Binder design against a DUF3783 domain: a nanobody, position by position

The target is a DUF3783 domain-containing protein from the bacterium Butyricicoccus, and the binder is a nanobody, a single antibody domain that usually meets its target through three loops called CDR1, CDR2 and CDR3. The surface it covers is mixed. Strand residues K91, A92 and I93 lie near the helix residues V74 and L78 and the strand residue M66, which together make a largely greasy patch. Beside it, the helix residues D71, D72 and D75 carry negative charge. A second helix brings M106, E109, L110, E113 and R114, and leads into a loop with the aromatic residues F117 and F118. A binder here has to deal with grease, acid and base within a short distance.

Every structure and every outcome described below was computed, and none was measured. Residues are numbered sequentially along each chain as shown, so the nanobody numbers do not follow an antibody numbering scheme.

Target sequence: MQVFLFHVPLKTEKQVAQLLRPYGISVRTISREQYTVPLGVLLGLRKAGRMLPSLGLEFAEPMLLMHGLPDDMVDAVLAQLKAAKISIDLKAITTPTNLEWNAMQMYAELRREREKFFANRK

Starting nanobody: DVQLQESGGGSVQAGGSLTLSCTASGLIFSVYKMGWYRQAPGKERELIATIRFSGKTNYKDSVQGRFIITRDNTGDNTKSTVTLQMNRLKPEDTAVYYCNTQTLFSGRQTWGQGTRVTVSS

The two are predicted to dock like this:
């Protein structure tokens, strides 16, 4: 059970790690230098192949990914973030398909989905 | 855009079976929970079954054992299909059935247009 954080302050990373430690959930911040590494490689699920160079670009907002969490652990993460008033709007669960993606692709897709969701609510 | 397409409604005699289907497109990564609600004439809309991305299900007591919700996330990440198999239907199951999704980024919900189910005695 792992949580990846992107573009969060060190203080926030430590706070999330403390909140999730009792659940056996490991928390790790992925630096912008690794944003072109496929998510499956970052998780140690596959070997690094030919890698794209890092662009060094930071996200405009934080992102959170959940890997290998059962439903009750997903609920616990969401409840802990809400109780601690930690706002991370971009959240996803890893899938076999998106493990092929890197963090830049995931970030762009989550922002696109959010835009589509708000357009439908009008 | 997030689109919910419902199908499979109709009329059936008591004791019969129907299968409802709902396909959500456009929001695979953020969809956390899908489910079915129903609204009988003059009644409030009620939750009857949910299924999470993991496949974990929950049922309202009145449908437990008769209704089976399943979720197919196979294929690419552009569609998620949820099926509600309704068995041993009773006249009190007559309602408009709505597909619903709930996202990770705020718990926001999207609703289908509804499909009518009529169970005659």

The starting nanobody was the first parent. The model could not place it on the target with any confidence, so its contacts were unknown.

The first round made three mutations: G to R at position 26 and Y to N at position 32, both in CDR1, and F to L at position 105 in CDR3. Predicted binding was essentially unchanged, and the parent stayed as it was. Neither the parent nor the variant had a trustworthy pose, so no contact can explain the result. Nor can the three effects be separated: one mutation may have offset another.

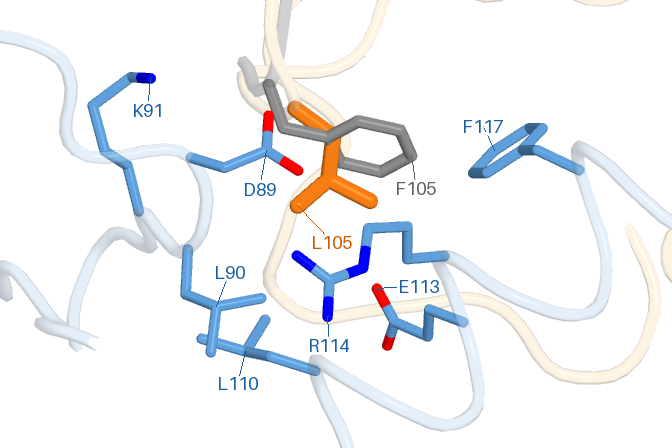
F to L at position 105, with the old side chain in gray, the new one in orange and target residues including D89, E113, R114 and F117 in blue. The close-ups each come from a single predicted structure, whose polar contacts are dashed; the description keeps to bonds found in a majority of the models.

The second round combined Y to W at position 32 in CDR1, F to A at position 53 in CDR2, and L to R at position 104 in CDR3. The variant ranked lower than the parent, which was kept. Again there was no dependable pose on either side. The mutations added bulk at one place, removed an aromatic ring at another and introduced a positive charge at a third, and the result does not say which of these mattered.

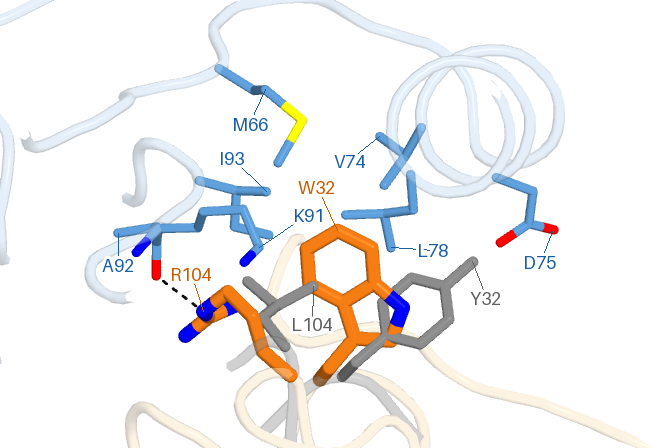
L to R at position 104 and Y to W at position 32, with target residues M66, V74, D75, L78, K91, A92 and I93.

The third round made a single mutation, Y in place of F at position 105 in CDR3. It ranked about level with the parent, so nothing was carried forward. Tyrosine is phenylalanine with a hydroxyl group added, so the aromatic ring was retained, which may be why so little changed. Without a reliable pose, that remains a guess.

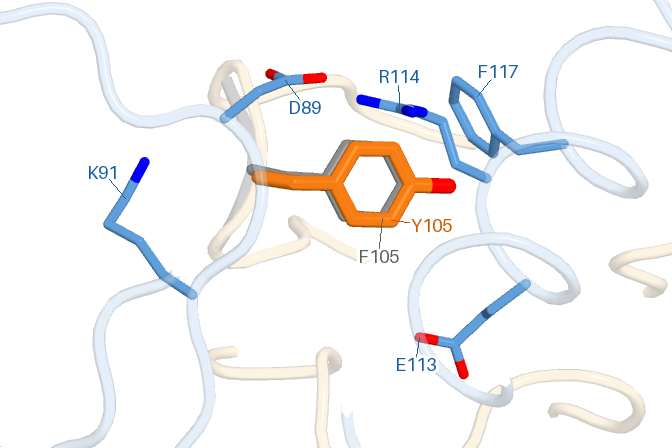
F to Y at position 105, with target residues D89, K91, E113, R114 and F117.

The fourth round changed L to F at position 104 in CDR3. This was computed to be strongly favorable, far above the parent, and the variant became the new parent. It also had a confident pose, so contacts could now be read. F104 lay against the target's M66, V74, L78, K91, A92 and I93, and its backbone formed a hydrogen bond with K91. The mutation was made alone, so the gain belongs to it. A plausible reason is that the aromatic ring offered this greasy patch more surface than leucine did.

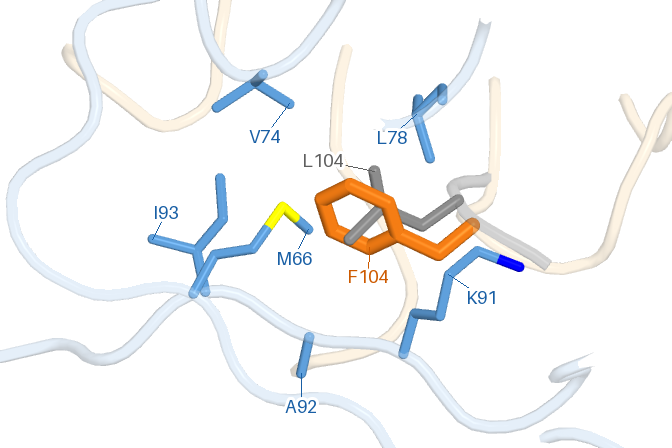
L to F at position 104, with target residues M66, V74, L78, K91, A92 and I93.

The fifth round returned to position 105, changing F to R. Predicted binding was greatly reduced, and the parent was kept. In the parent, F105 rested against the target's D89, E113 and R114. The arginine still reached D89 and R114 but no longer touched E113. Contacts also vanished elsewhere: the binder's Q3 with N120, S30 with E113, and T110 with F117. One likely factor is that the new positive charge sat beside R114, which is positive too.

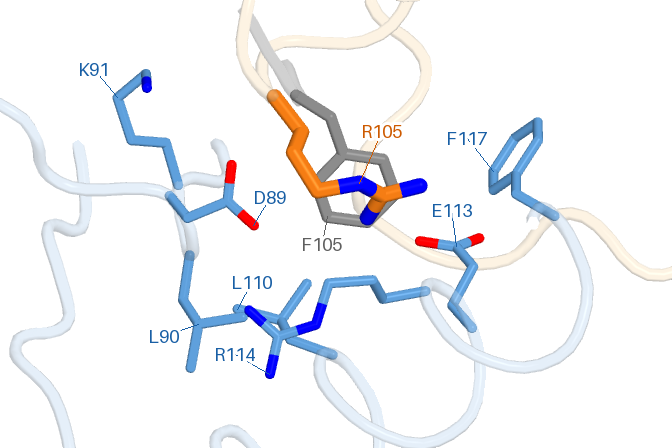
F to R at position 105, with target residues D89, L90, K91, L110, E113, R114 and F117.

The sixth round made G to D at position 26 and L to D at position 27, both in CDR1, together with R to L at position 52 in CDR2. The combination was computed to be highly unfavorable, and the parent stayed. In the parent, G26 sat at the edge of contact with E113 and K116, L27 lay against E113 and F117, and R52 formed salt bridges with D71 and D75. The variant had no trustworthy pose. Charge offers a likely reason, since the set gave up an arginine that paired with target acids and placed two new acids near E113. The shares of the three mutations cannot be told apart.

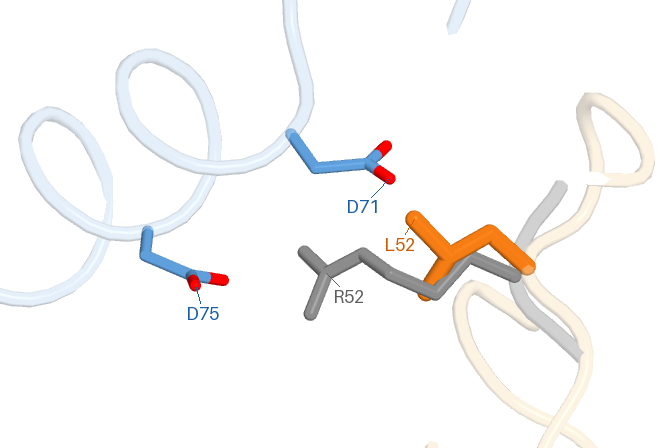
R to L at position 52, laid onto the pose of the earlier design, with target residues D71 and D75.

The seventh round made G to S at position 26 and F to T at position 29 in CDR1, and S to G at position 106 in CDR3. Predicted binding was improved, and all three mutations were carried into the new parent. F29 had touched N98, W101, M106 and E109, while T29 touched M106 and L110. The backbone hydrogen bond from position 29 to E113 was kept, and threonine added a second hydrogen bond with that residue. Positions 26 and 106 had only marginal contacts before and after. Nearby, V2 gained K116 and F117, and F105 gained L90, while Q3 lost N120 and L27 lost E113 and F117. Threonine's polarity may have suited the acidic E113 better, though the credit belongs to the set.

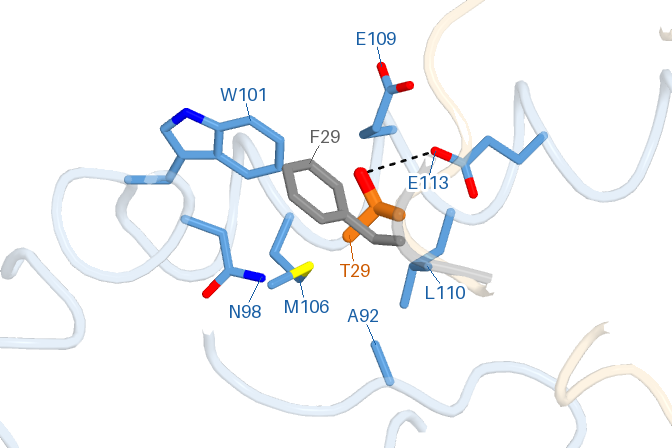
F to T at position 29, with target residues A92, N98, W101, M106, E109, L110 and E113.

The eighth round put F back in place of T at position 29, and changed F to L at both 104 and 105. The variant ranked about the same as the parent, which was retained. F29 met T97, W101 and E109 and kept its backbone bond to E113, but the second hydrogen bond was gone. L104 kept its backbone bond to K91 and most of its greasy neighbors, losing only V74, which Y32 now touched instead. L105 lost D89 and kept L90, L110, E113 and R114. Much of the interface thus survived, which fits a small net effect, but gains and losses may be hidden inside the sum.

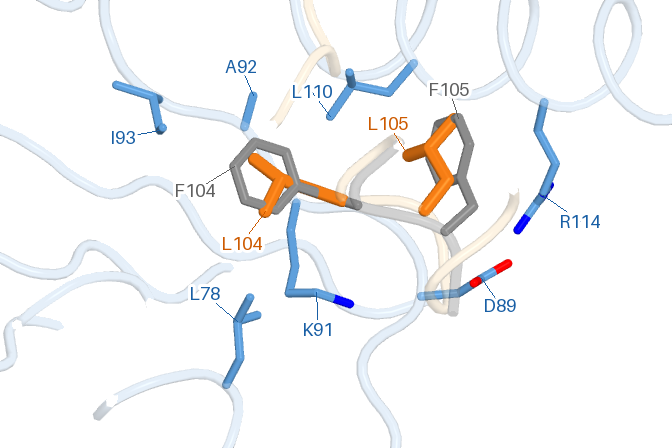
F to L at positions 104 and 105, with target residues L78, D89, K91, A92, I93, L110 and R114.

The ninth round changed T to D at position 110, near the end of CDR3. It ranked lower, and the parent stayed. Both the threonine and the aspartate lay against F117, so the direct contact was not lost. Further off, V2 lost F117, and F105 lost L90 and L110. A charged side chain is probably a poorer neighbor for the greasy ring of F117 than threonine is.

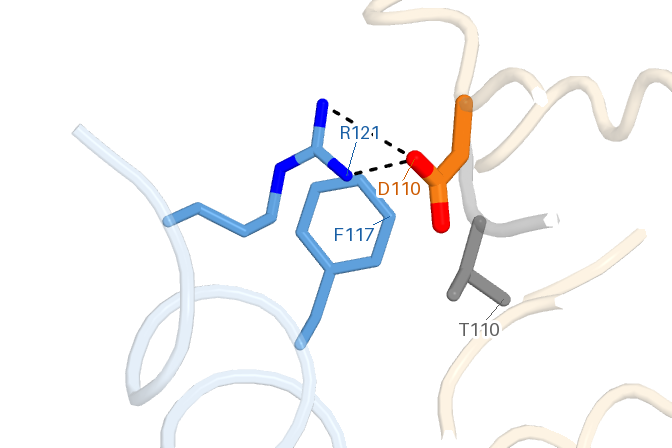
T to D at position 110, with target residues F117 and R121.

The tenth round changed F to W at position 104. Predicted binding was reduced, and the parent was kept. The contacts do not explain it: tryptophan touched the same six target residues, M66, V74, L78, K91, A92 and I93, and kept the backbone bond to K91. Tryptophan is larger than phenylalanine, so it may have fitted this spot less comfortably.

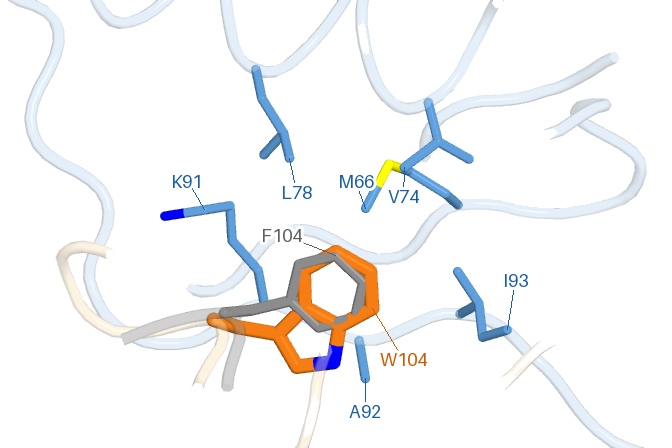
F to W at position 104, with target residues M66, V74, L78, K91, A92 and I93.

The eleventh round changed S to D at position 30 in CDR1. This was computed to be unfavorable, and the parent remained. S30 had made two hydrogen bonds with E113, one of them through its backbone. With aspartate only the backbone bond survived, and although the new side chain touched L110, its negative charge sat close to that of E113. Repulsion between the two acids is the likely reason. V2 also lost F117, and F105 lost L110.

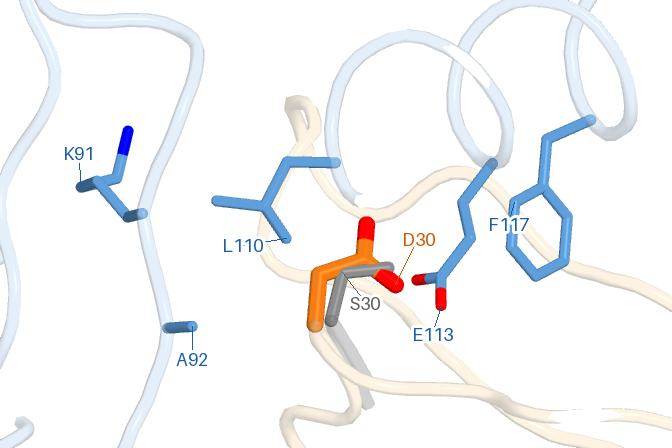
S to D at position 30, with target residues K91, A92, L110, E113 and F117.

The twelfth round tried N at the same position in place of S. It too ranked lower than the parent, which was kept. Here the contacts give no explanation: both hydrogen bonds with E113 were still present, and the side chain of R52 even gained one to the backbone of D71. Asparagine is bulkier than serine, and that may have cost something the contacts do not show.

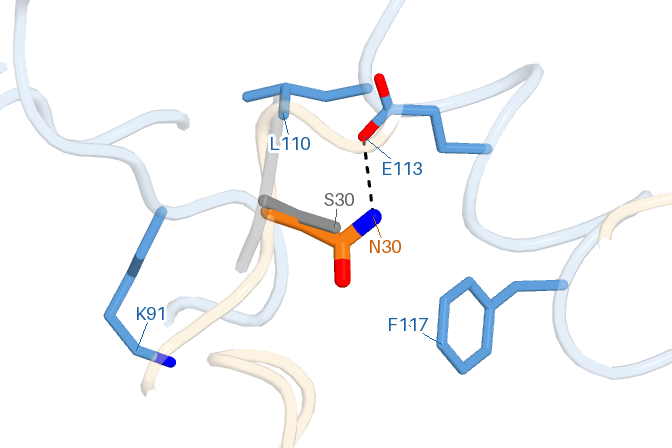
S to N at position 30, with target residues K91, L110, E113 and F117.

The thirteenth round changed Y to A at position 32 in CDR1. Predicted binding was reduced, and the parent stayed. Y32 had formed a hydrogen bond with D75 and lain against L78. Alanine held no steady contact with the target. Its small side chain has neither a ring nor a polar group, which probably accounts for the loss.

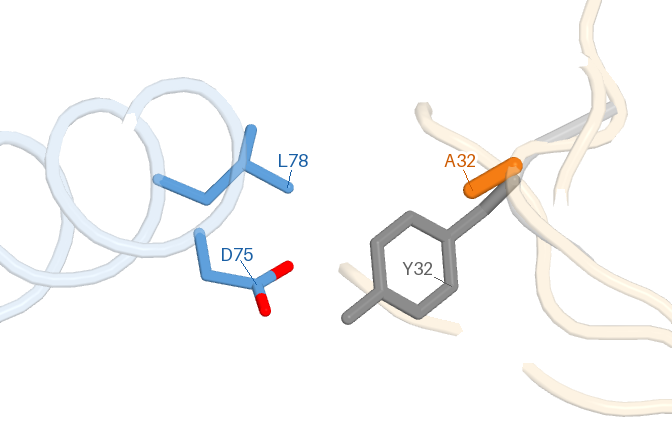
Y to A at position 32, with target residues D75 and L78.

The fourteenth round combined I to V at position 28 in CDR1 with F to K at position 104 and R to T at position 108, both in CDR3. The variant ranked far lower, and the parent was kept. In the parent, I28 only grazed E113 and F117, F104 filled the greasy patch, and R108 lay against F117 and F118. The variant had no confident pose. Lysine would put a positive charge into the greasy patch and near the target's own K91, a likely contributor, but the round does not isolate it.

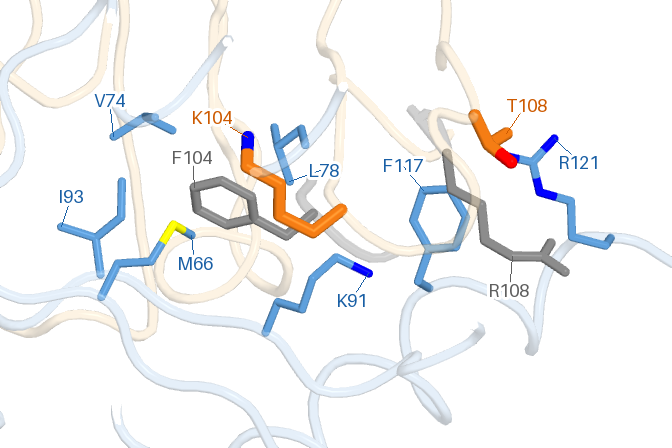
F to K at position 104 and R to T at position 108, with target residues M66, V74, L78, K91, I93, F117 and R121.

The fifteenth round made L to I at position 27 in CDR1, K to R at position 56 in CDR2, and F to L at position 105 in CDR3. The set was computed to be favorable, and it became the new parent. L27 had lain against W101 and E109, whereas I27 only skimmed E109, R112 and E113. K56 had been at the margin of D71, and R56 was at the margin of D71 and D72, keeping a positive charge near target acids. L105 kept L90, E113 and R114 but lost D89 and L110. Contacts at 27 and 105 thinned if anything, so they do not explain the gain, and no single mutation can claim it.

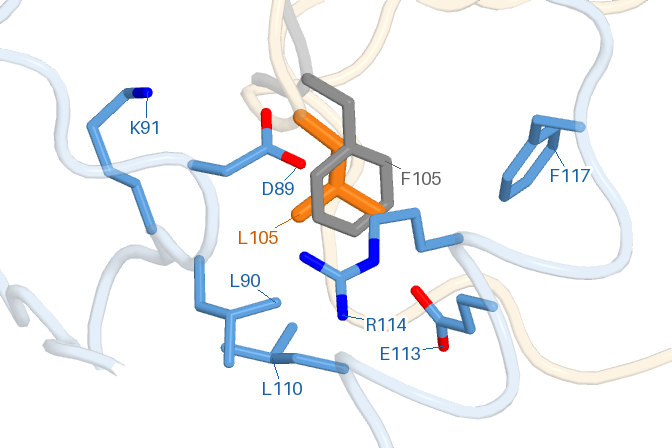
F to L at position 105, with target residues D89, L90, K91, L110, E113, R114 and F117.

The sixteenth round made S to N at position 54 in CDR2, and T to G at position 103 and F to S at position 104 in CDR3. Predicted binding fell sharply, and the parent was unchanged. S54 had formed a hydrogen bond with D71, T103 had touched F117, and F104 had covered the greasy patch. No trustworthy pose remained. Serine is too small and polar to replace a phenylalanine ring on a greasy surface, which may be much of the reason, though the other two mutations also put contacts at risk.

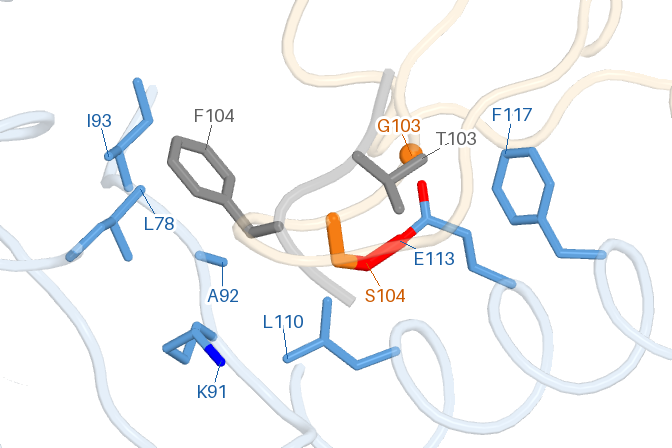
F to S at position 104 and T to G at position 103, with target residues L78, K91, A92, I93, L110, E113 and F117.

The series ended there, so the parent from the fifteenth round was the best design overall. It ranked far above the starting nanobody and differed from it by S26, I27, T29, R56, F104, L105 and G106.

Final nanobody: DVQLQESGGGSVQAGGSLTLSCTASSIITSVYKMGWYRQAPGKERELIATIRFSGRTNYKDSVQGRFIITRDNTGDNTKSTVTLQMNRLKPEDTAVYYCNTQTFLGGRQTWGQGTRVTVSS

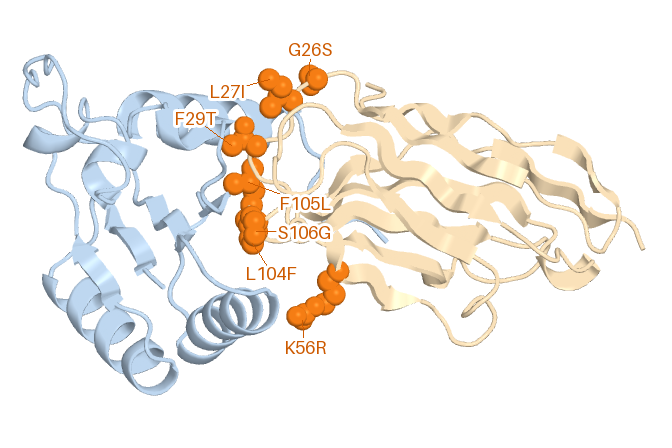
The whole final complex, with the target in pale blue, the binder in pale orange, and the side chains that differ from the start as orange spheres.

What, then, does this target want from a binder? The predictions favor an aromatic side chain of moderate size at position 104, set against M66, V74, L78, A92 and I93. Phenylalanine was clearly better than leucine when tested alone, and tryptophan was worse than phenylalanine. Lysine and serine appeared only in sets that fared very badly. The advantage over leucine may depend on context, since a later set containing leucine came out level.

Around the target's acids, the predictions favor positive or hydrogen-bonding groups. In the final model, R52 forms salt bridges with D71 and D75, S54 bonds with D71, and Y32 bonds with D75 while resting on L78. Only Y32 was tested alone, by its change to alanine; the evidence for R52 and S54 comes from mixed sets. Near E113, a small serine at position 30 was preferred to both aspartate and asparagine. Threonine at 29 also bonds with E113, but its benefit was never isolated.

Position 105, beside L90, E113 and R114, calls for an uncharged, mostly greasy side chain. Phenylalanine and tyrosine ranked alike before a pose was available, leucine was accepted within sets, and arginine alone was very costly. At position 110, against F117, threonine was preferred to aspartate. The things to avoid are therefore charge or a small polar group at 104, positive charge at 105, and new acids facing E113 or F117.